# Reading a nanobody interface on a GGDEF diguanylate cyclase

The starting design is a 113-residue nanobody that sets all three CDRs against a largely helical face of its target, a diguanylate cyclase (GGDEF) domain-containing protein from Pseudomonadota. Every structure here is a computed model and every binding outcome a prediction, with nothing measured.

Target: MAGHDPLTGLPNRTLLRERLEKKLALGNGNKRSALLCLDLDHFRHANDTLGHAVGDLLLKPVTDRLKTCLGESDSIARLGGDEFIVIQEEVQTKERAAALAQRLVNAIGETFVVEGQPVQIGVSIGIAIAPDDGETADAVLKNADTALYKAKTDGRGTYCFFEPAMDAGIPKLTG

Starting binder: DVQLVESGGGLVQPGGSLRLSCAASESISYYGFMAWYRQGPGEQRELVAVINSAGATNYADSVKGRFTISRDNAKNMVYLLMSNLRPEDTAVYYCNRYDRGPWGQGTQVTVSS

A model of the two together, with the target as the first chain:
């Protein structure tokens, strides 16, 4: 099915981008959305330890658990690999987005059981607020992706909001 | 999944130059960071250069002043210009979204007299 990820049934990058572009083009009102960029921590280790077939089997339970954290108006997409996007609608304050991000971090940090095997993973999350942190889908996605990098360097298993100073920042290559 | 295809490697003499290319299968305009890594024989993969969406760069000390990373978002390309190459630069070079997602096959750079 075009527009959907075959492993999880979720919208893919193309469908997500189209929906986000339409929302931003309307430019309407004082409504804000939070775009949460999720990247599973230690997913590659689970694949290496238990095999790629187990890794694929892990994606469905992960999807189900992520959905339990979402409100009725919220949406989720999978971009491929271990990457997901959540869009939280009608975010009046950053605290509402932080609360959702924390719920997602906590939920994914709980043990999964796949084919009788316990699997421990985490999730790191970058958050950008539309339209404040970008007026195009590309800009908002880019800024959430930048914040995601900071969450990973801050020790993983956490979330970070995008801040304008991050556009000037660059990782240090000390190892 | 995005696919990253590295090219431009080869055999070069010490002091020579090469330009590596990384073609992405989809838009890179919304990637906050792009990076080049390398892996020498029997070594772990190491980060050698990174570039953010605004064009700011950073480099490993071992290549600073000799390597230049750049990105062309319109062409979905990332480049690594390598100058004054040394035998210790011999490695398979990989492009990546700063250690995220699947790795490509890489491109071999061999610096030998």
């Amino acid at each position: 099915m075009a527009g959907h990820d075959p492993l999880t049934g979720l919208p893919n990058r193309t469908l997500l981008r189209e929906r986000l572009e339409k929302k931003l083009a309307l430019g309407n009102g004082n409504k804000r959305s939070a775009l949460l960029c999720l990247d599973l921590d230690h997913f590659r280790h689970a694949n290496d330890t238990l095999g790629h077939a187990v890794g694929d089997l892990l994606l469905k339970p992960v999807t189900d658990r992520l959905k339990t954290c979402l409100g009725e108006s919220d949406s989720i997409a999978r971009l491929g690999g271990d990457e997901f996007i959540v869009i939280q609608e009608e975010v009046q304050t950053k605290e509402r987005a932080a609360a959702l991000a924390q719920r997602l971090v906590n939920a994914i940090g709980e043990t999964f059981v796949v084919e009788g095997q316990p699997v421990q993973i985490g999730v790191s999350i970058g958050i950008a607020i539309a339209p404040d942190d970008g007026e195009t889908a590309d800009a908002v996605l880019k800024n959430a992706d930048t914040a995601l990098y900071k969450a990973k360097t801050d020790g993983r298993g956490t979330y970070c909001f995008f801040e304008p100073a991050m556009d000037a920042g660059i990782p240090k290559l000390t190892g | 999944d995005v696919q990253l295809v590295e090219s431009g490697g080869g055999l070069v003499q010490p002091g020579g130059s090469l330009r590596l290319s990384c073609a992405a299968s989809e838009s890179i305009s919304y990637y906050g960071f792009m990076a080049w890594y390398r892996q020498g024989p029997g070594e772990q993969r190491e980060l050698v250069a990174v570039i953010n969406s605004a064009g700011a760069t950073n480099y490993a000390d071992s290549v600073k002043g000799r390597f230049t990373i750049s990105r062309d978002n319109a062409k979905n390309m990332v480049y690594l210009l390598m100058s004054n190459l040394r035998p210790e630069d011999t490695a398979v070079y990989y492009c990546n979204r700063y250690d995220r997602g699947p790795w490509g096959q890489g491109t071999q750079v061999t610096v030998s007299s």

Numbering runs sequentially along each chain, with no antibody scheme. CDR1 lies against target R13 and the helix running through target D138, D145 and Y149. CDR2 meets the target's C-terminal tail around I170 to L173, while CDR3 points two arginines at the target's acidic D39, E83 and D145. Each mutant is made from the running best, initially this design.

## CDR1 and the tail contact

The first mutant combines Y to N at position 31 with V to L at position 50. Binder Y31 grazes target R13 and D145, and V50 rests against target I170, P171 and L173. Introducing the pair sharply decreases predicted affinity. The mutant cannot be placed reliably on the target, so neither change can be singled out.

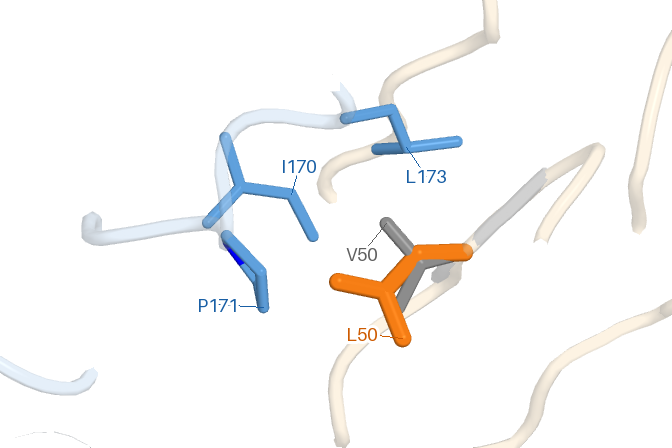
V to L at position 50, laid onto the earlier design's pose, with the old side chain gray, the new one orange and target I170, P171 and L173 blue. These views use one predicted model apiece and draw its polar contacts as dashes; some don't hold up in repeat predictions, and the text doesn't count them.

Next is E to R at position 26, where the glutamate forms a salt bridge with target R13. The way I see it, this is a large predicted loss for binding. No dependable pose emerges, but turning an attraction into a repulsion between arginines is the likely cause.

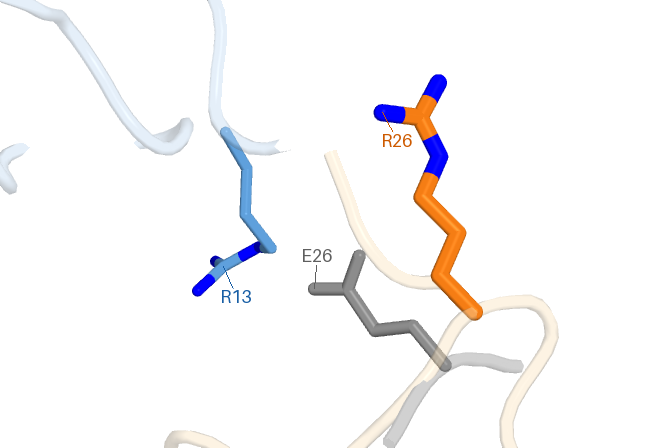
E to R at position 26, beside target R13.

F to Y at position 33 alters a ring nestled among target T146, Y149, I170 and P171. The predicted verdict is affinity-enhancing, and this becomes the running best. Tyrosine keeps those neighbors, while binder R97 gains a backbone hydrogen bond to target Y149 and binder R100 settles against the same residue. Some contacts with target P171 go, so the benefit may lie in how CDR3 is seated.

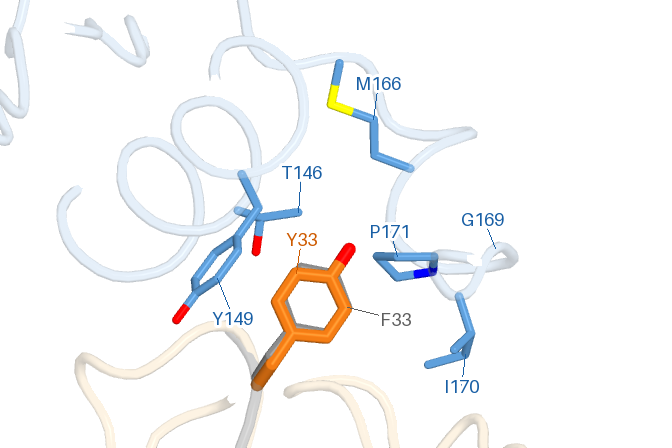
F to Y at position 33, among target T146, Y149, I170 and P171.

Y to H at position 33 then changes that same ring between helix and tail. Introducing histidine decreases predicted affinity. It keeps target T146 and Y149 but loses I170 and P171, suggesting that the smaller, more polar ring cannot span both surfaces.

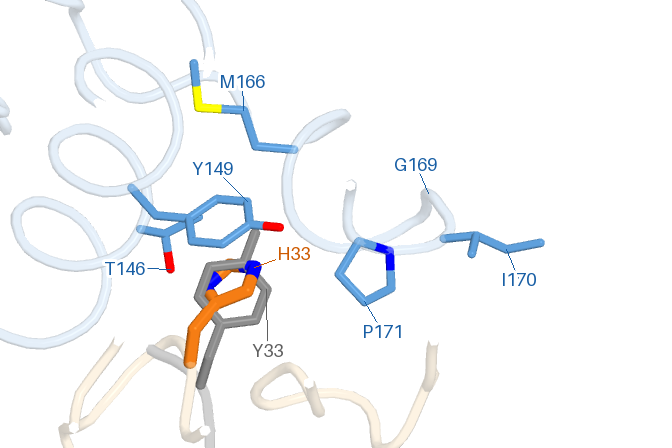
Y to H at position 33, with target T146, Y149, I170 and P171.

Y to L at position 30 replaces a ring that contacts target R13, R17, D138 and L141 and hydrogen-bonds to R17. I read the prediction as a large loss for binding. Leucine retains only target D138, probably because it lacks an aromatic ring's reach and flat surface.

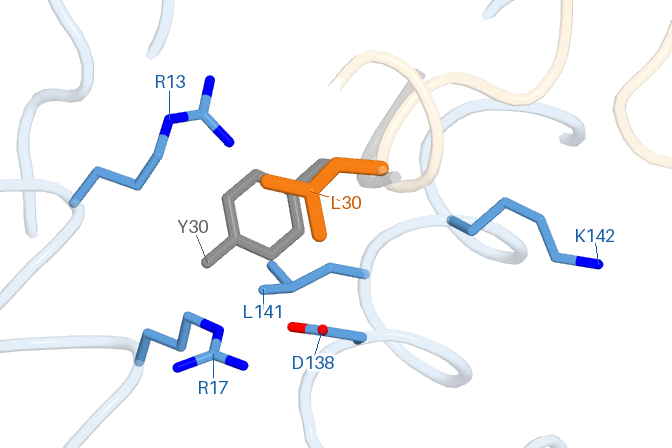
Y to L at position 30, with target R13, R17, D138 and L141.

## CDR2 and the neighboring aromatics

A to L at position 54 enlarges a side chain resting on target D167. The modeled effect is affinity-reducing. Leucine finds no additional partner, and extra hydrophobic bulk beside a carboxylate may be a poor trade.

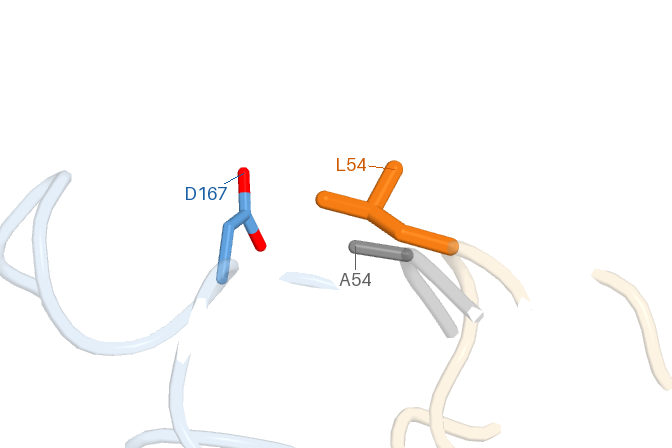
A to L at position 54, beside target D167.

I to V at position 51 trims a residue with no consistent target contact. Introducing valine lowers predicted affinity. It makes no steady contact either, but binder R97 and R100 lose their hold on target Y149. The isoleucine may support the binding loops from within the fold.

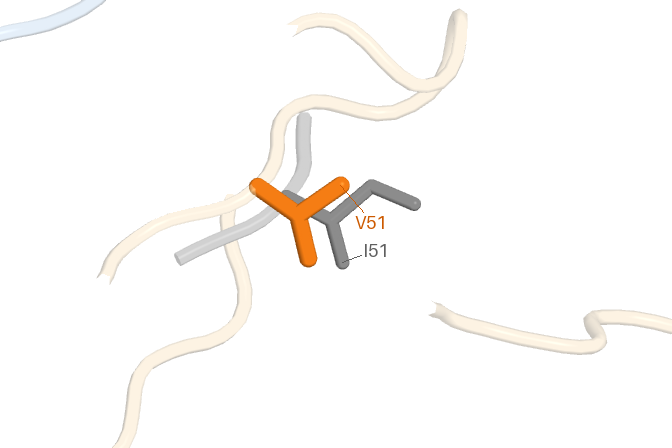
I to V at position 51, with no target residue near enough to draw.

Y to H at position 31 changes a residue that only brushes target D145. As I see it, the prediction is a large loss for binding. Histidine grazes target R13 and D145, and binder R97 loses its salt bridge to target D145. The tyrosine might help organize its neighbors, as its own contacts hardly explain such a drop.

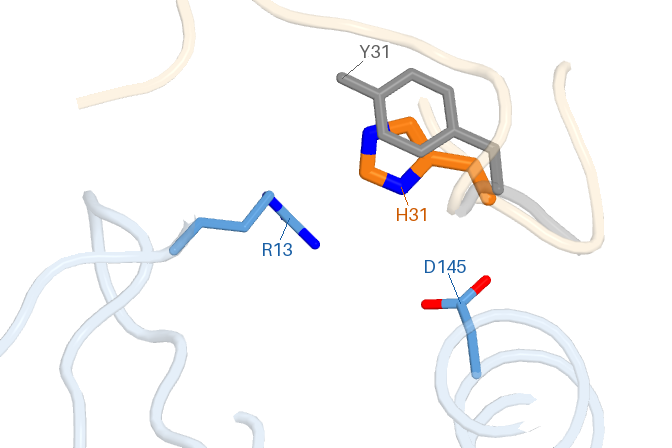
Y to H at position 31, near target R13 and D145.

S to P at position 53 replaces a serine lying against target K142. The computed verdict is strongly affinity-reducing. Proline keeps that contact, so the contacts don't explain the result. Its constrained backbone may suit this turn poorly.

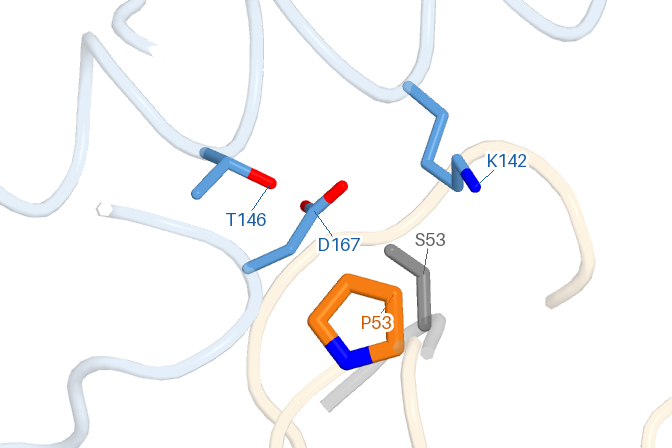
S to P at position 53, with target K142, T146 and D167.

Now take Y to R at position 31 with Y to K at position 33. The first tyrosine skims target D145, and the second bridges the target's helix and tail. Introducing both greatly decreases predicted affinity, leaving no trustworthy bound arrangement. Flexible cations seem poor substitutes for these rings despite the nearby acids, though their effects can't be separated.

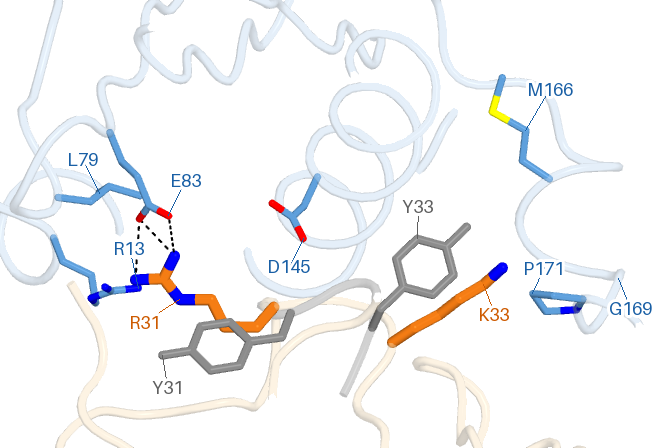
Y to R at position 31 and Y to K at position 33, with target R13, E83, D145 and P171.

Y to V at position 31 comes with Y to G at position 98. Binder Y31 has its light touch on target D145, while binder Y98 lies against target Y149 and P171 and hydrogen-bonds to the K172 backbone. I count this as a predicted loss for binding. Valine just reaches target K142 and D145, and glycine scarcely meets Y149. Lost aromatic packing plausibly contributes, yet the drop is milder than with histidine alone at position 31, so the choice of replacement seems to matter.

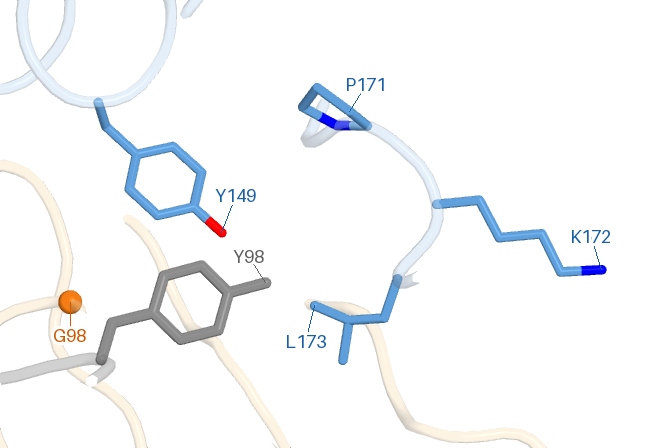
Y to G at position 98, with target Y149, P171, K172 and L173.

## Along the target helix and tail

G to A at position 32 adds a methyl group to a residue whose backbone hydrogen-bonds to target D145. The prediction comes out affinity-enhancing, and A32 joins Y33 in the running best. The hydrogen bond survives, and alanine now fits against target D145, T146 and Y149. It probably fills a small gap and may also steady the loop.

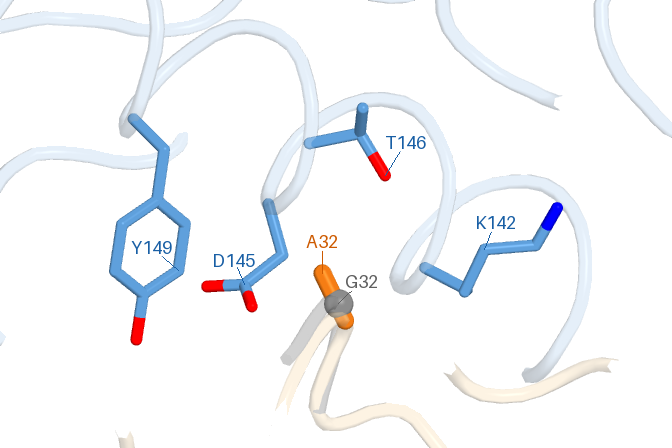
G to A at position 32, with target K142, D145, T146 and Y149.

Y to W at position 30 is paired with V to A at position 50. At this stage binder Y30 contacts target R13, L141 and K142, with hydrogen bonds to R13 and E83, while binder V50 touches target I170, P171 and L173. Introducing the pair increases predicted affinity, and both changes enter the running best. Tryptophan spreads across target L79, D138, L141, K142 and D145, and alanine keeps only I170. Binder Y31 also gains a hydrogen bond to target R13. The broader ring is a tempting explanation, but neither change is tested alone.

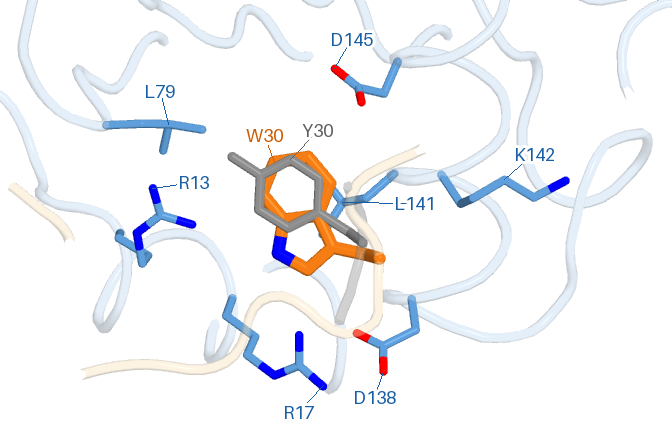
Y to W at position 30, with target R13, L79, D138, L141, K142 and D145.

A to Y at position 50 comes with Y to W at position 98. The alanine touches target I170, and the tyrosine contacts target Y149, I170 and L173 and hydrogen-bonds to the P171 backbone. My reading is a large predicted loss for binding. Binder Y50 keeps target I170 and takes over that hydrogen bond, but binder W98 holds only target Y149, and binder N52 loses its bonds to the target backbone. Together the larger rings may crowd the tail.

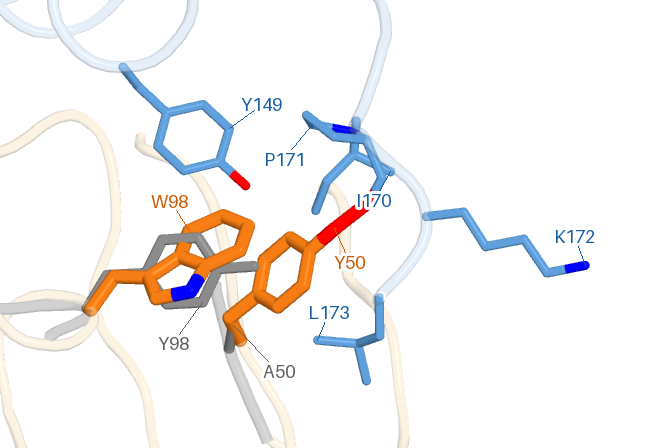
A to Y at position 50 and Y to W at position 98, with target Y149, I170, P171 and L173.

S to A at position 29 removes a hydroxyl from a residue that hydrogen-bonds to target D138. The predicted verdict is roughly affinity-neutral, and the running best keeps its serine. Alanine only brushes target D138, suggesting that the bond is worth little, perhaps because water competes for it.

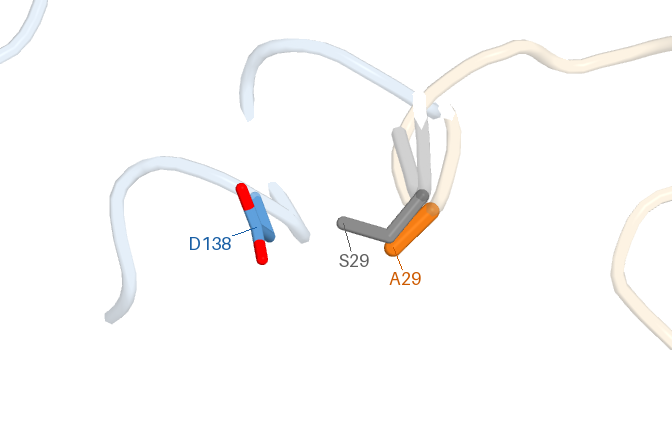
S to A at position 29, beside target D138.

## The acidic patch and target Y149

R to M at position 97 is combined with G to D at position 101. Binder R97, though close to target R13, forms salt bridges with target E83 and D145 and a backbone hydrogen bond to Y149. Binder G101 grazes target E83. Introducing these changes sharply lowers predicted affinity. Methionine has no steady partner, and the aspartate meets target R44 but sits near the like-charged D82. Removing a cation and adding an anion probably mismatches this acidic surface.

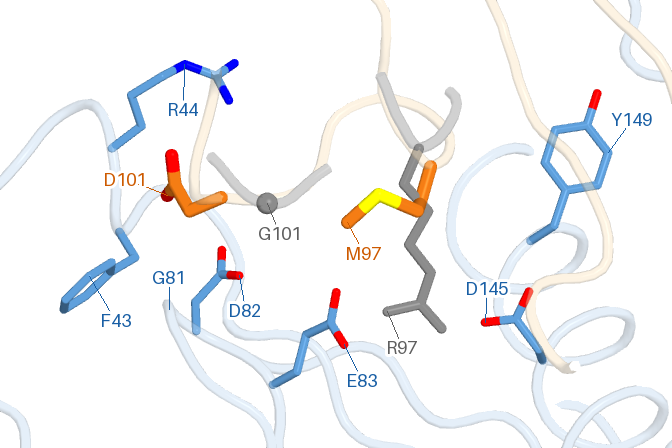
R to M at position 97 and G to D at position 101, with target R44, D82, E83 and D145.

A to S at position 32 comes with Y to R at position 33. The alanine sits against target D145, T146 and Y149, and the tyrosine against target Y149, I170 and P171. To my eye, this is a large predicted loss for binding. Serine adds a hydrogen bond to target D145 but loses Y149, while arginine touches only Y149. The extra bond apparently cannot offset the weaker grip on the tail.

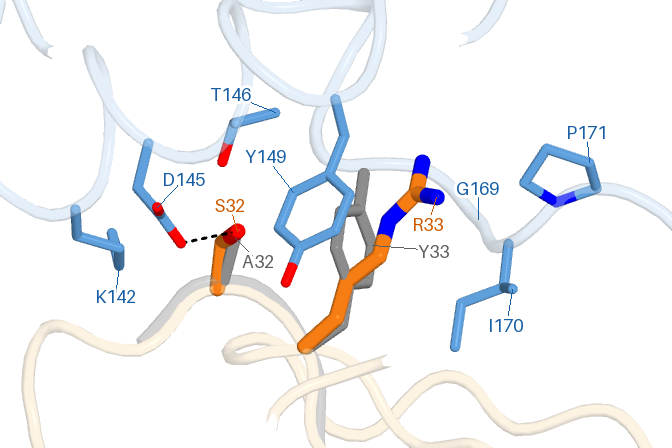
A to S at position 32 and Y to R at position 33, with target D145, T146, Y149, I170 and P171.

Y to N at position 33 replaces that same bridging ring by itself. The computed effect is strongly affinity-reducing. Asparagine keeps target Y149 and loses I170 and P171, much as histidine does, which suggests that reaching the tail takes a large, fairly nonpolar ring.

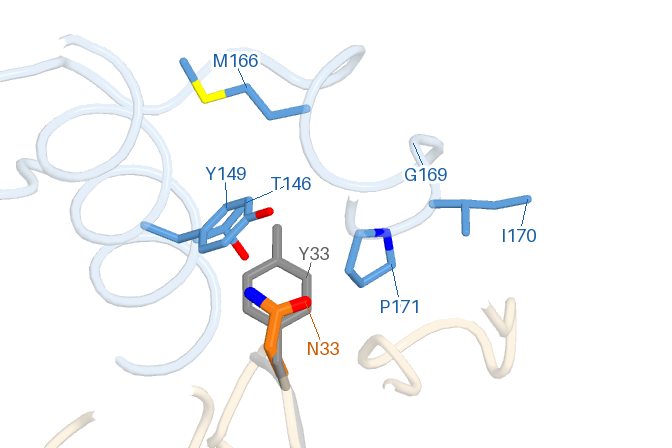
Y to N at position 33, with target T146, Y149, I170 and P171.

## What this target wants from a binder

The overall best design is: DVQLVESGGGLVQPGGSLRLSCAASESISWYAYMAWYRQGPGEQRELVAAINSAGATNYADSVKGRFTISRDNAKNMVYLLMSNLRPEDTAVYYCNRYDRGPWGQGTQVTVSS

It carries Y to W at position 30, G to A at position 32, F to Y at position 33 and V to A at position 50. It is predicted to bind far better than the start, with a confidently modeled interface.

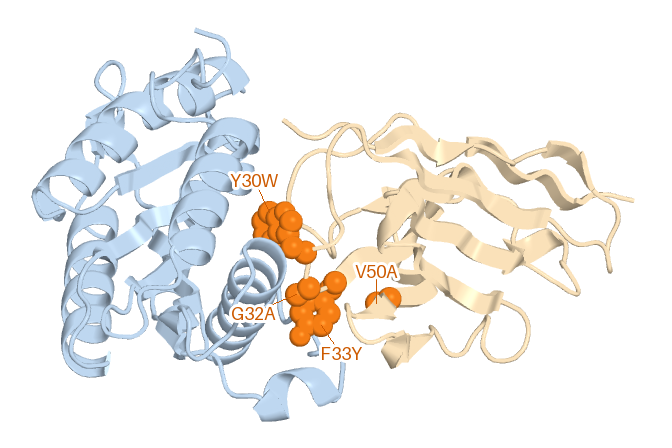
The whole final complex, with the target pale blue, the binder pale orange and side chains that differ from the start as orange spheres.

The predictions favor an aromatic CDR1 fitted closely to the target helix. That means a large ring at position 30, tyrosine at 31, alanine at 32, and tyrosine at 33 to link target Y149 with the tail. Alanine at 50 is favored in company with tryptophan at 30. They also favor keeping complementary charges, with binder E26 facing target R13, and binder R97 and R100 facing the acidic patch, although R100 is never varied. Binder Y98 and N52 hold the tail region in the models, while the hydroxyl at position 29 looks dispensable.

The predictions argue against small polar or charged residues at 33, leucine at 30, arginine at 26, enlarging 50 and 98 together, and making CDR3 more acidic. In CDR2 they prefer the original I51, S53 and A54 to the replacements tried, a reminder that a residue with little direct contact can still matter.